# Substitutions in a minibinder directed at a HEPN domain-containing protein

The target is a HEPN domain-containing protein from candidate phyla bacteria.

Target sequence: MKNQKNSQVNLKKLATEWFLKARDDELSAKDILTNKEGAASTVCFLSQQMAEKYLKGYLVFKEERFPKIHDLDRLVKLCQKIDSNFQKIKNNARYLSDFYVATRYPGDYPQFNFEQAEQAFQKALKIKKIVLNKIK

Starting minibinder sequence: SDDFSEEEIKEIVKELAKRFPPGKNAEKDAEYIVLLYNVLNSKKIIKELFPKLSEEQKKAVRKYAEKNPSKLKDIVQ

Predicted complex (target, then binder):
């Protein structure tokens, strides 16, 4: 059975892993946007993914556990219970929340363009900014 | 003061150094190194990571540390 010190080390390592995975998505999305080589839909997906990972990293940093969910609206609500400033990115999270499904599976989905991709990325950056400002 | 053993510090530093290779993202790397300082709450991890960074990364971290009041400045000199 782990003692308190080992549990705190594990939480810090887990939060670090979430943030580094979010960074991977962010850098990949930025490369696609910069080079315009790749799919705009992939940028939208990565933007949703990085936002999800930043929010989960925050929750791990502030609490020991959180539900296994992918819904950005629900993740933001959990963050708001800790800090009401997360209300500021509620609409950003709502905008991104559809990209988890719509970009992963074939179906009747509108063609994505790079203007949408840029918007998705900027909204994810606002979520990142709130998270990073609250980890001090 | 530090929650990490010497062996854990070595392993974490090794893994972090792989994630911050020299190159095009020095300013973003600095942002993340400051974030990780706050997350890990370990002066020693950052002190051991810093010499492994490129000169561009080191410069960016120092600049960021001067803008943000923290004890990180003393670690990265």

All structures and effects on binding described here are computational predictions, not measurements.

## 1. F20Q + N38D

In the starting design, which serves as the first reference, binder loop residue F20 rests against target R23. N38, in binder helix 2, contacts target I135 and hydrogen-bonds to its backbone.

F20Q + N38D is predicted to weaken binding greatly, and no reliable bound structure emerges. Glutamine gives up the aromatic surface and aspartate cannot donate a side-chain hydrogen bond, so either change could be responsible.

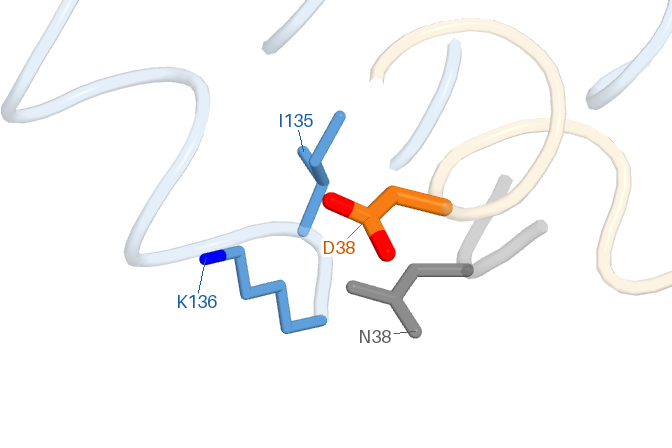
N38D beside target I135 and K136, with the old side chain in gray, the new one in orange and target residues in blue. Here and below, any dashes link polar atoms that lie close in one sampled model; a bond that most other predictions lack is treated as absent in the text.

## 2. Y32Q + L40Q

Both substitutions lie in binder helix 2. Y32 sits against target F19, R23 and Y54 and hydrogen-bonds to Y54, while L40 contacts target K12.

The prediction is for much weaker binding, with the binder's placement uncertain. Losing nonpolar surface at both sites at once may be the cause, but their contributions cannot be separated.

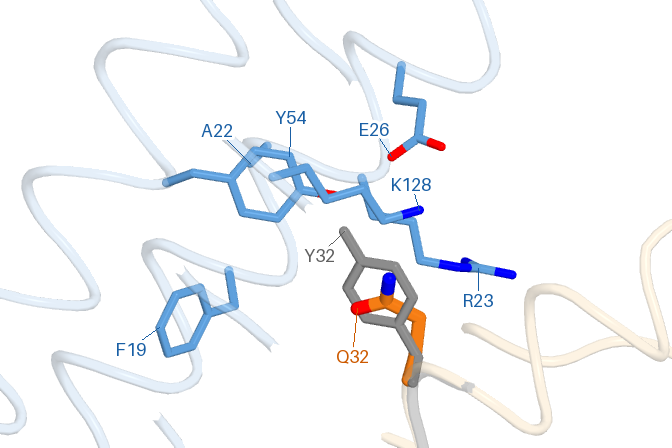
Y32Q, with the mutant overlaid on the earlier design's pose, among target F19, R23, E26 and Y54.

## 3. N25Y + Y32E

Binder loop residue N25 only grazes target L27. Binder Y32 lies against target F19, R23 and Y54, with a hydrogen bond to Y54.

This mutant is predicted to strengthen binding and becomes the reference. Y25 spreads over target L27, K30 and D31 and hydrogen-bonds to D31, while E32 retains the F19 and R23 contacts and the bond to Y54. Nearby, binder F20 reaches target L20 and binder K28 reaches target L27, although binder E31 leaves target L132 and approaches the like-charged target E26. The added surface at position 25 is a plausible source of the gain, but this pair does not isolate it.

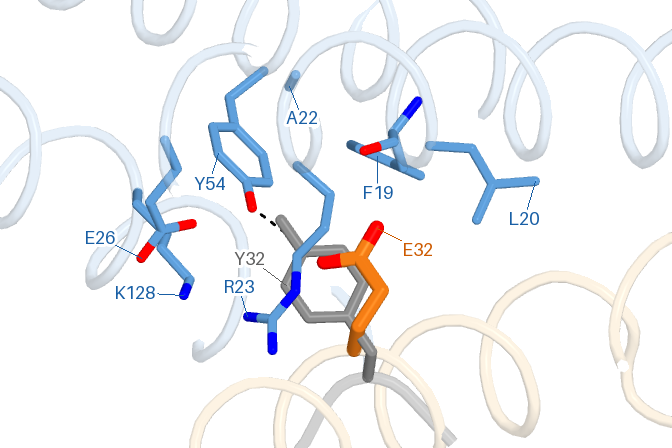
Y32E among target F19, L20, R23 and Y54.

## 4. L36K

L36, in binder helix 2, nestles against target T16, F19 and L20.

Lysine here is predicted to weaken binding severely, and the complex can no longer be modelled with confidence. The likely reason is the cost of placing a charge against a largely nonpolar patch. The reference keeps L36.

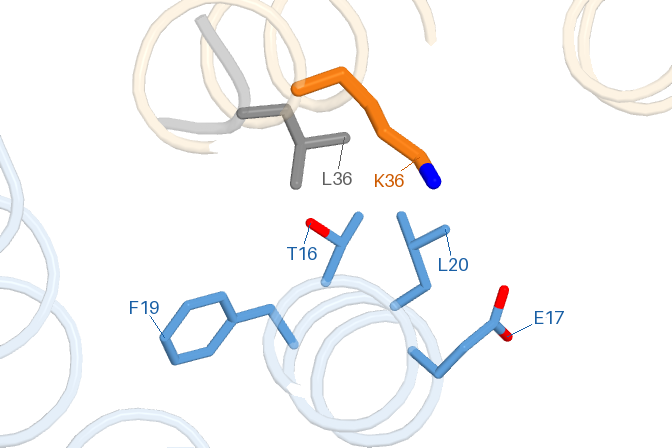
L36K beside target T16, E17, F19 and L20.

## 5. E31D + L40I

Binder E31, in helix 2, forms a salt bridge with target K128 and lies near the acidic target E26. Binder L40 rests on target K12 and hydrogen-bonds to it through its own backbone.

Although both substitutions are conservative, they are predicted to weaken binding sharply. Binder D31 keeps the salt bridge and touches target K128 and L132, while I40 keeps the backbone bond but no longer packs against K12. These small shifts do not readily explain so large an effect.

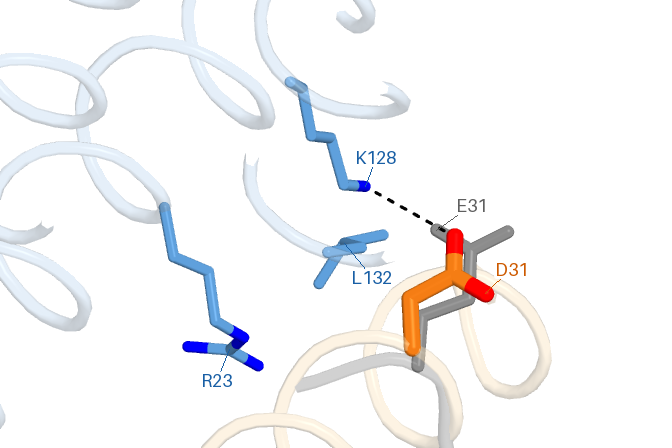
E31D beside target R23, K128 and L132.

## 6. V39E

V39, near the end of binder helix 2, contacts target K12, F19 and F61.

A large loss of binding is predicted for V39E, which yields no dependable pose. A carboxylate is probably a poor match for the phenylalanine rings, even with a target lysine nearby.

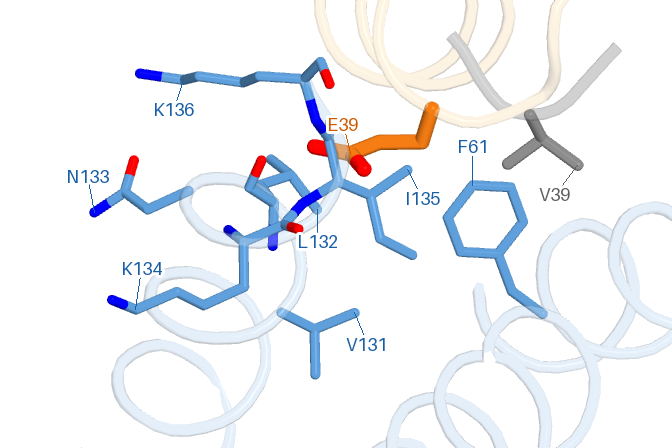
V39E, with the mutant overlaid on the earlier design's pose, near target F61, L132, I135 and K136.

## 7. R19K

R19, in binder helix 1, lies against target L20, hydrogen-bonds to that residue's backbone and forms a salt bridge with target D24.

Predicted binding is essentially unchanged, and the reference keeps arginine. K19 loses the salt bridge and the bond to L20, but still rests on L20, and its backbone hydrogen-bonds to target R23. Arginine's particular polar contacts therefore appear dispensable.

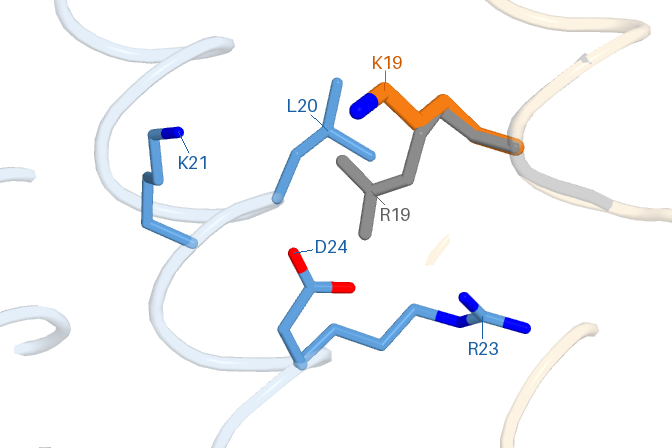
R19K beside target L20, K21, R23 and D24.

## 8. E32F

Binder E32 contacts target F19 and R23 and hydrogen-bonds to target Y54.

Phenylalanine leaves predicted binding about the same and is not adopted. F32 covers target F19, L20 and R23 without the bond to Y54. Binder E31 regains target L132, but binder F20 and L36 lose target L20, and binder K28 loses target L27. Gains and losses seem to balance, suggesting that position 32 needs neither a charge nor that hydrogen bond.

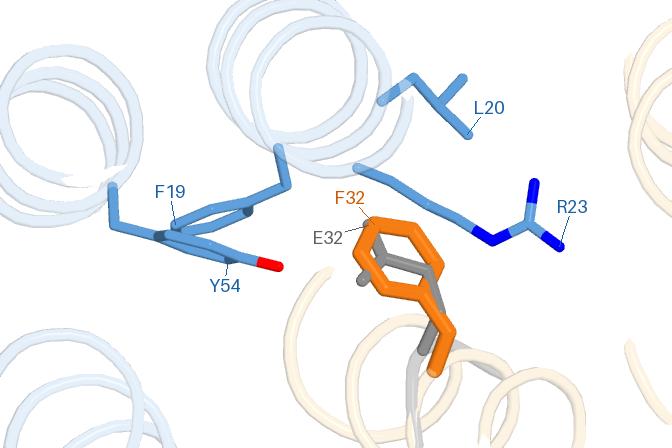
E32F among target F19, L20, R23 and Y54.

## 9. I12R + Y25K

I12, in binder helix 1, touches target K13. Binder Y25 covers target L27, K30 and D31, with a hydrogen bond to D31.

Together the substitutions are predicted to weaken binding drastically. Binder R12 only brushes target K13 and T16, and K25 finds no stable partner. Binder K24 also loses its salt bridge with target D31, and new contacts along helix 2, including a salt bridge from binder E31 to target R23, apparently do not compensate. Each substitution puts a positive charge where the old residue touched a target lysine, so repulsion or lost packing at either site could contribute.

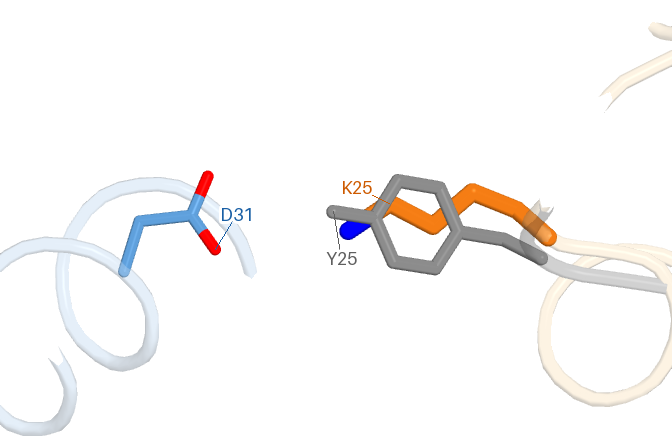
Y25K near target D31, with the old binder overlaid on the new pose.

## 10. D2E

D2, in the binder's N-terminal loop, makes only glancing contact with target K5.

No appreciable change in binding is predicted, and D2 is retained. Glutamate is just as marginally engaged with K5, as might be expected for a similar side chain at the fringe of the interface.

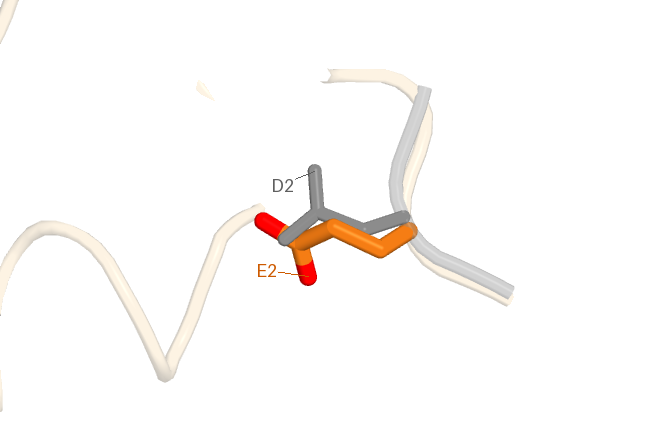
D2E, with no target residue close enough to be drawn.

## 11. K28I

K28, in binder helix 2, lies along target E26, L27 and K30, and its backbone hydrogen-bonds to target R23. Its positive charge pairs with E26 but also sits close to target K128.

K28I is predicted to strengthen binding, and the mutant becomes the reference. Isoleucine preserves the packing on E26, L27 and K30 while giving up the salt bridge and backbone bond. Binder E31 now packs against target K128, and binder E32 gains a hydrogen bond to the backbone of target L20. Nonpolar contact without the repulsion from K128 is probably worth more here than the lost ion pair.

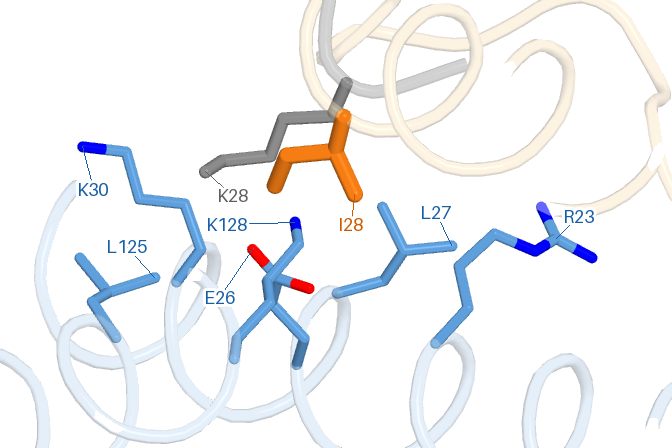
K28I among target R23, E26, L27, K30 and K128.

## 12. E31W

Binder E31 rests against target K128 and forms a salt bridge with it, while remaining close to the like-charged target E26.

Tryptophan is predicted to weaken binding substantially. W31 touches target K128, K129 and L132, but the salt bridge is gone, binder F4 loses target K12 and binder L36 loses target L20. The missing charge pair may matter, or the bulky ring may disturb how the binder sits.

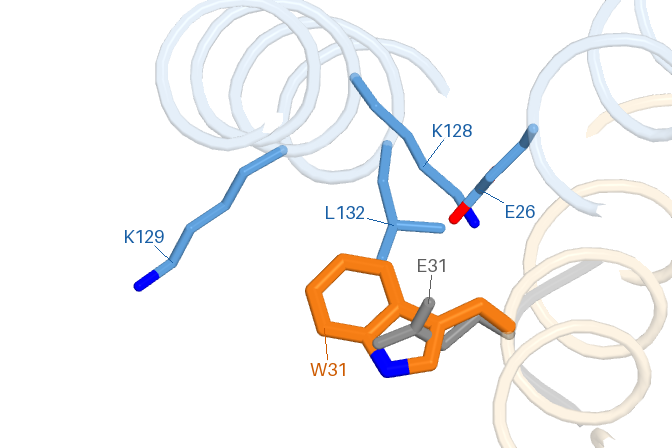
E31W beside target E26, K128, K129 and L132.

## 13. D3Y

D3, in the binder's N-terminal loop, forms a salt bridge with target K12.

This substitution has little effect on predicted binding and is not carried forward. Y3 lies against target Q8 and K12, and the backbone of binder V39 gains a hydrogen bond to K12. Packing seems able to stand in for the salt bridge at this edge.

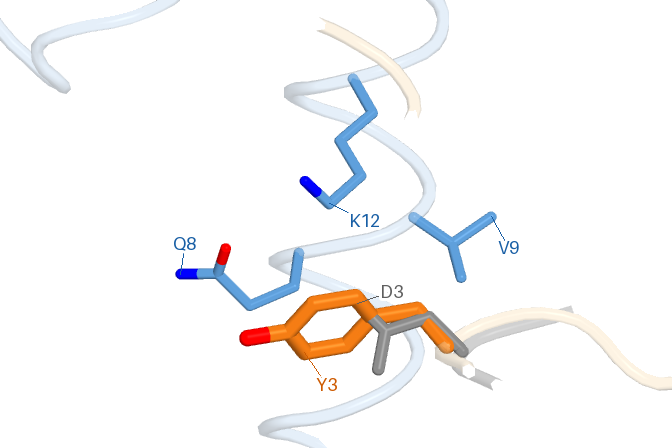
D3Y beside target Q8, V9 and K12.

## 14. Y25N + D29L

Binder Y25 lies across target L27, K30 and D31 and hydrogen-bonds to D31. D29, in binder helix 2, forms a salt bridge with target R23.

The mutant is predicted to weaken binding, so the reference stands. Neither N25 nor L29 maintains contact with the target. Binder E31 and E32 form salt bridges with target R23 instead, while binder R19 loses its links to target E17 and R23, and binder F20 leaves target L20. The result is consistent with a useful ring at position 25, though the loss of D29 may also account for it.

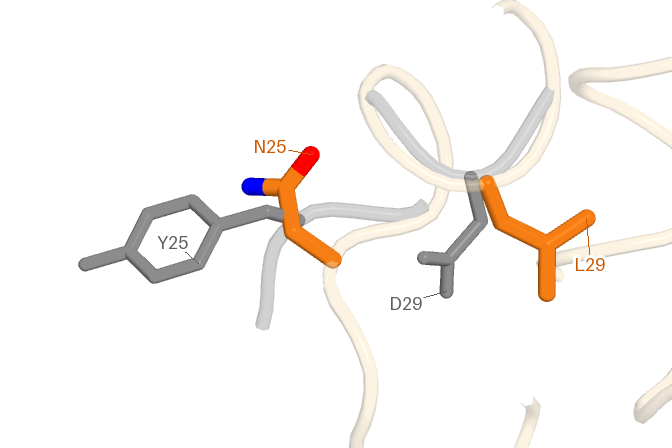
Y25N + D29L, with the old binder overlaid on the new pose and no target residue close enough to be drawn.

## 15. F4M + E31D

F4, in the binder's N-terminal loop, rests on target V9 and K12. Binder E31 contacts target K128, forms a salt bridge with it and sits near target E26.

Weaker binding is predicted, and neither substitution is kept. M4 has no lasting target contact, whereas binder D31 preserves the glutamate's interactions and adds target L132. Helix 2 gains some packing, but the binder loses its D3 salt bridge to target K12, its I12 contact with target K13 and its R19 salt bridge to target D24. This suggests a loosened N-terminal region, although E31D also appears in mutant 5 and may share responsibility.

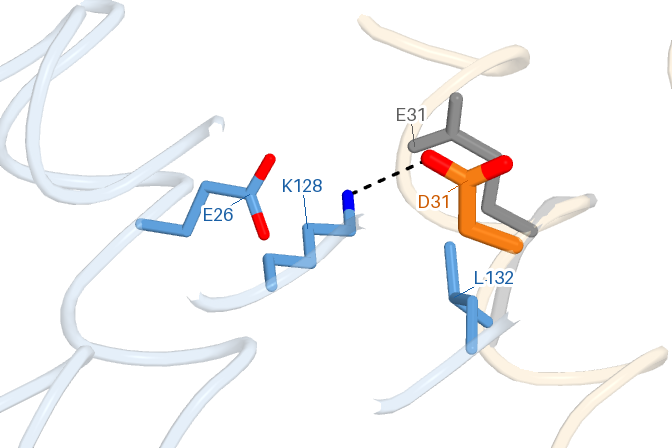
E31D beside target E26, K128 and L132.

## 16. Y64L

Y64, in binder helix 4, only skims target L132.

Leucine at this position is predicted to weaken binding greatly. L64 makes no consistent target contact, and binder E32 loses its hydrogen bond to the backbone of target L20. The contacts hardly account for such a drop; the tyrosine may instead support the binder's own fold.

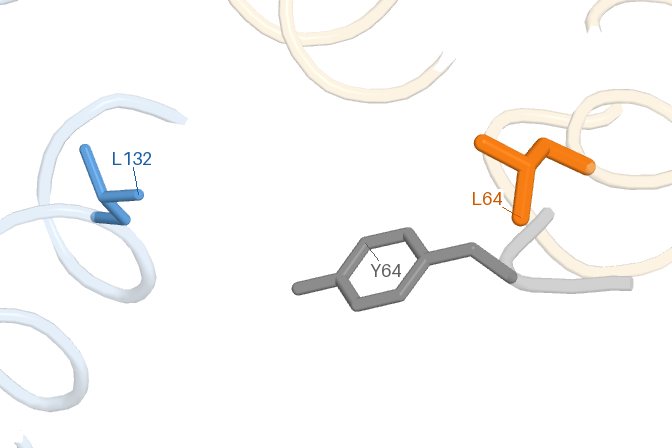
Y64L near target L132.

## 17. Y25W

Binder Y25 packs across target L27, K30 and D31 and hydrogen-bonds to D31.

The larger ring is predicted to leave binding much as it is, and tyrosine stays. W25 reproduces these interactions and extends to target T34, while binder F4 loses target K12. Either aromatic residue seems to suit the patch, probably because both combine a flat face with a hydrogen-bond donor.

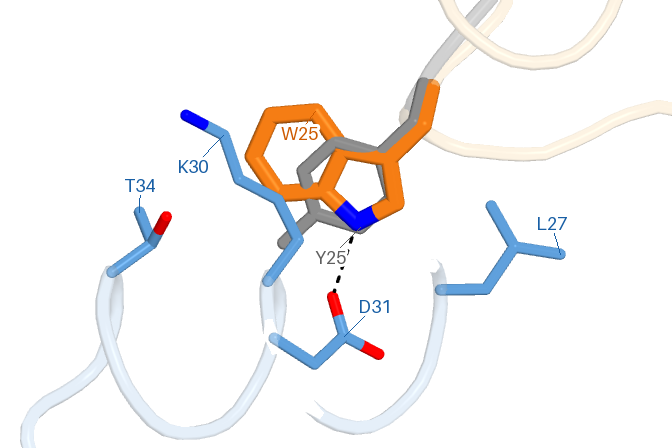
Y25W against target L27, K30, D31 and T34.

## 18. D3E

Binder D3 pairs with target K12 through a salt bridge.

Glutamate makes no meaningful difference to predicted binding, so D3 remains. E3 forms the same salt bridge, suggesting that this loop accommodates the extra length.

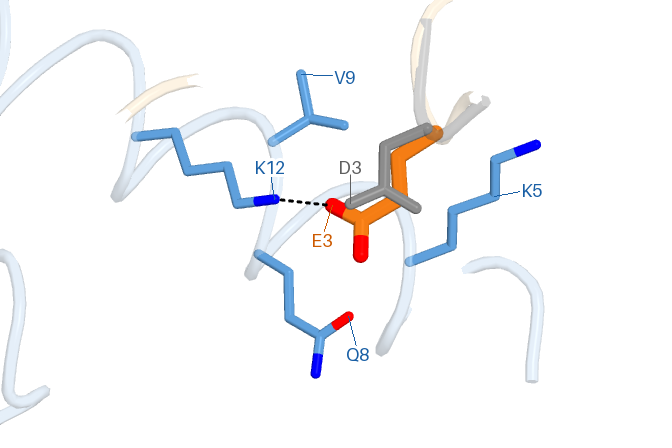
D3E beside target K5, Q8, V9 and K12.

## The final design and what the target favors

The best design is mutant 11, which carries N25Y + K28I + Y32E. It is predicted to bind far more strongly than the starting design, with a confidently modelled interface.

Final sequence: SDDFSEEEIKEIVKELAKRFPPGKYAEIDAEEIVLLYNVLNSKKIIKELFPKLSEEQKKAVRKYAEKNPSKLKDIVQ

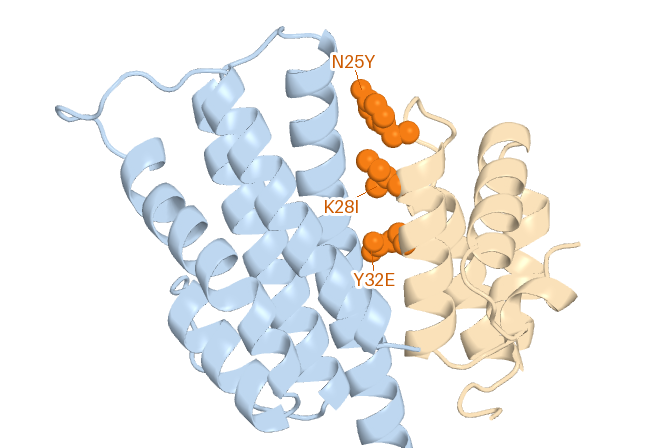
The whole final complex, with the target in pale blue, the binder in pale orange and the side chains that differ from the start as orange spheres.

Binder helix 2 carries most of the interface. The predictions favor nonpolar side chains at binder positions 36 and 39, facing target T16, F19, L20 and F61. L35 lies alongside them against target F19, L132 and I135, but is untested. Around target L27, they favor isoleucine over lysine at binder position 28, and tyrosine or tryptophan at position 25, where the ring can also hydrogen-bond to target D31. Glutamate is the best-supported choice at binder position 31, opposite target K128.

Other binder sites are more permissive in the predictions: position 32 accepts glutamate or phenylalanine, position 19 arginine or lysine, position 3 either acid or tyrosine, and position 2 either acid. Binder F4, I12, F20, D29, N38 and L40 are reasonable to retain, although each is changed only within a pair predicted to weaken binding, so its individual importance is unresolved.

The changes to avoid, according to the predictions, are lysine at binder position 36, glutamate at 39, tryptophan at 31 and leucine in place of Y64, even though that tyrosine scarcely meets the target.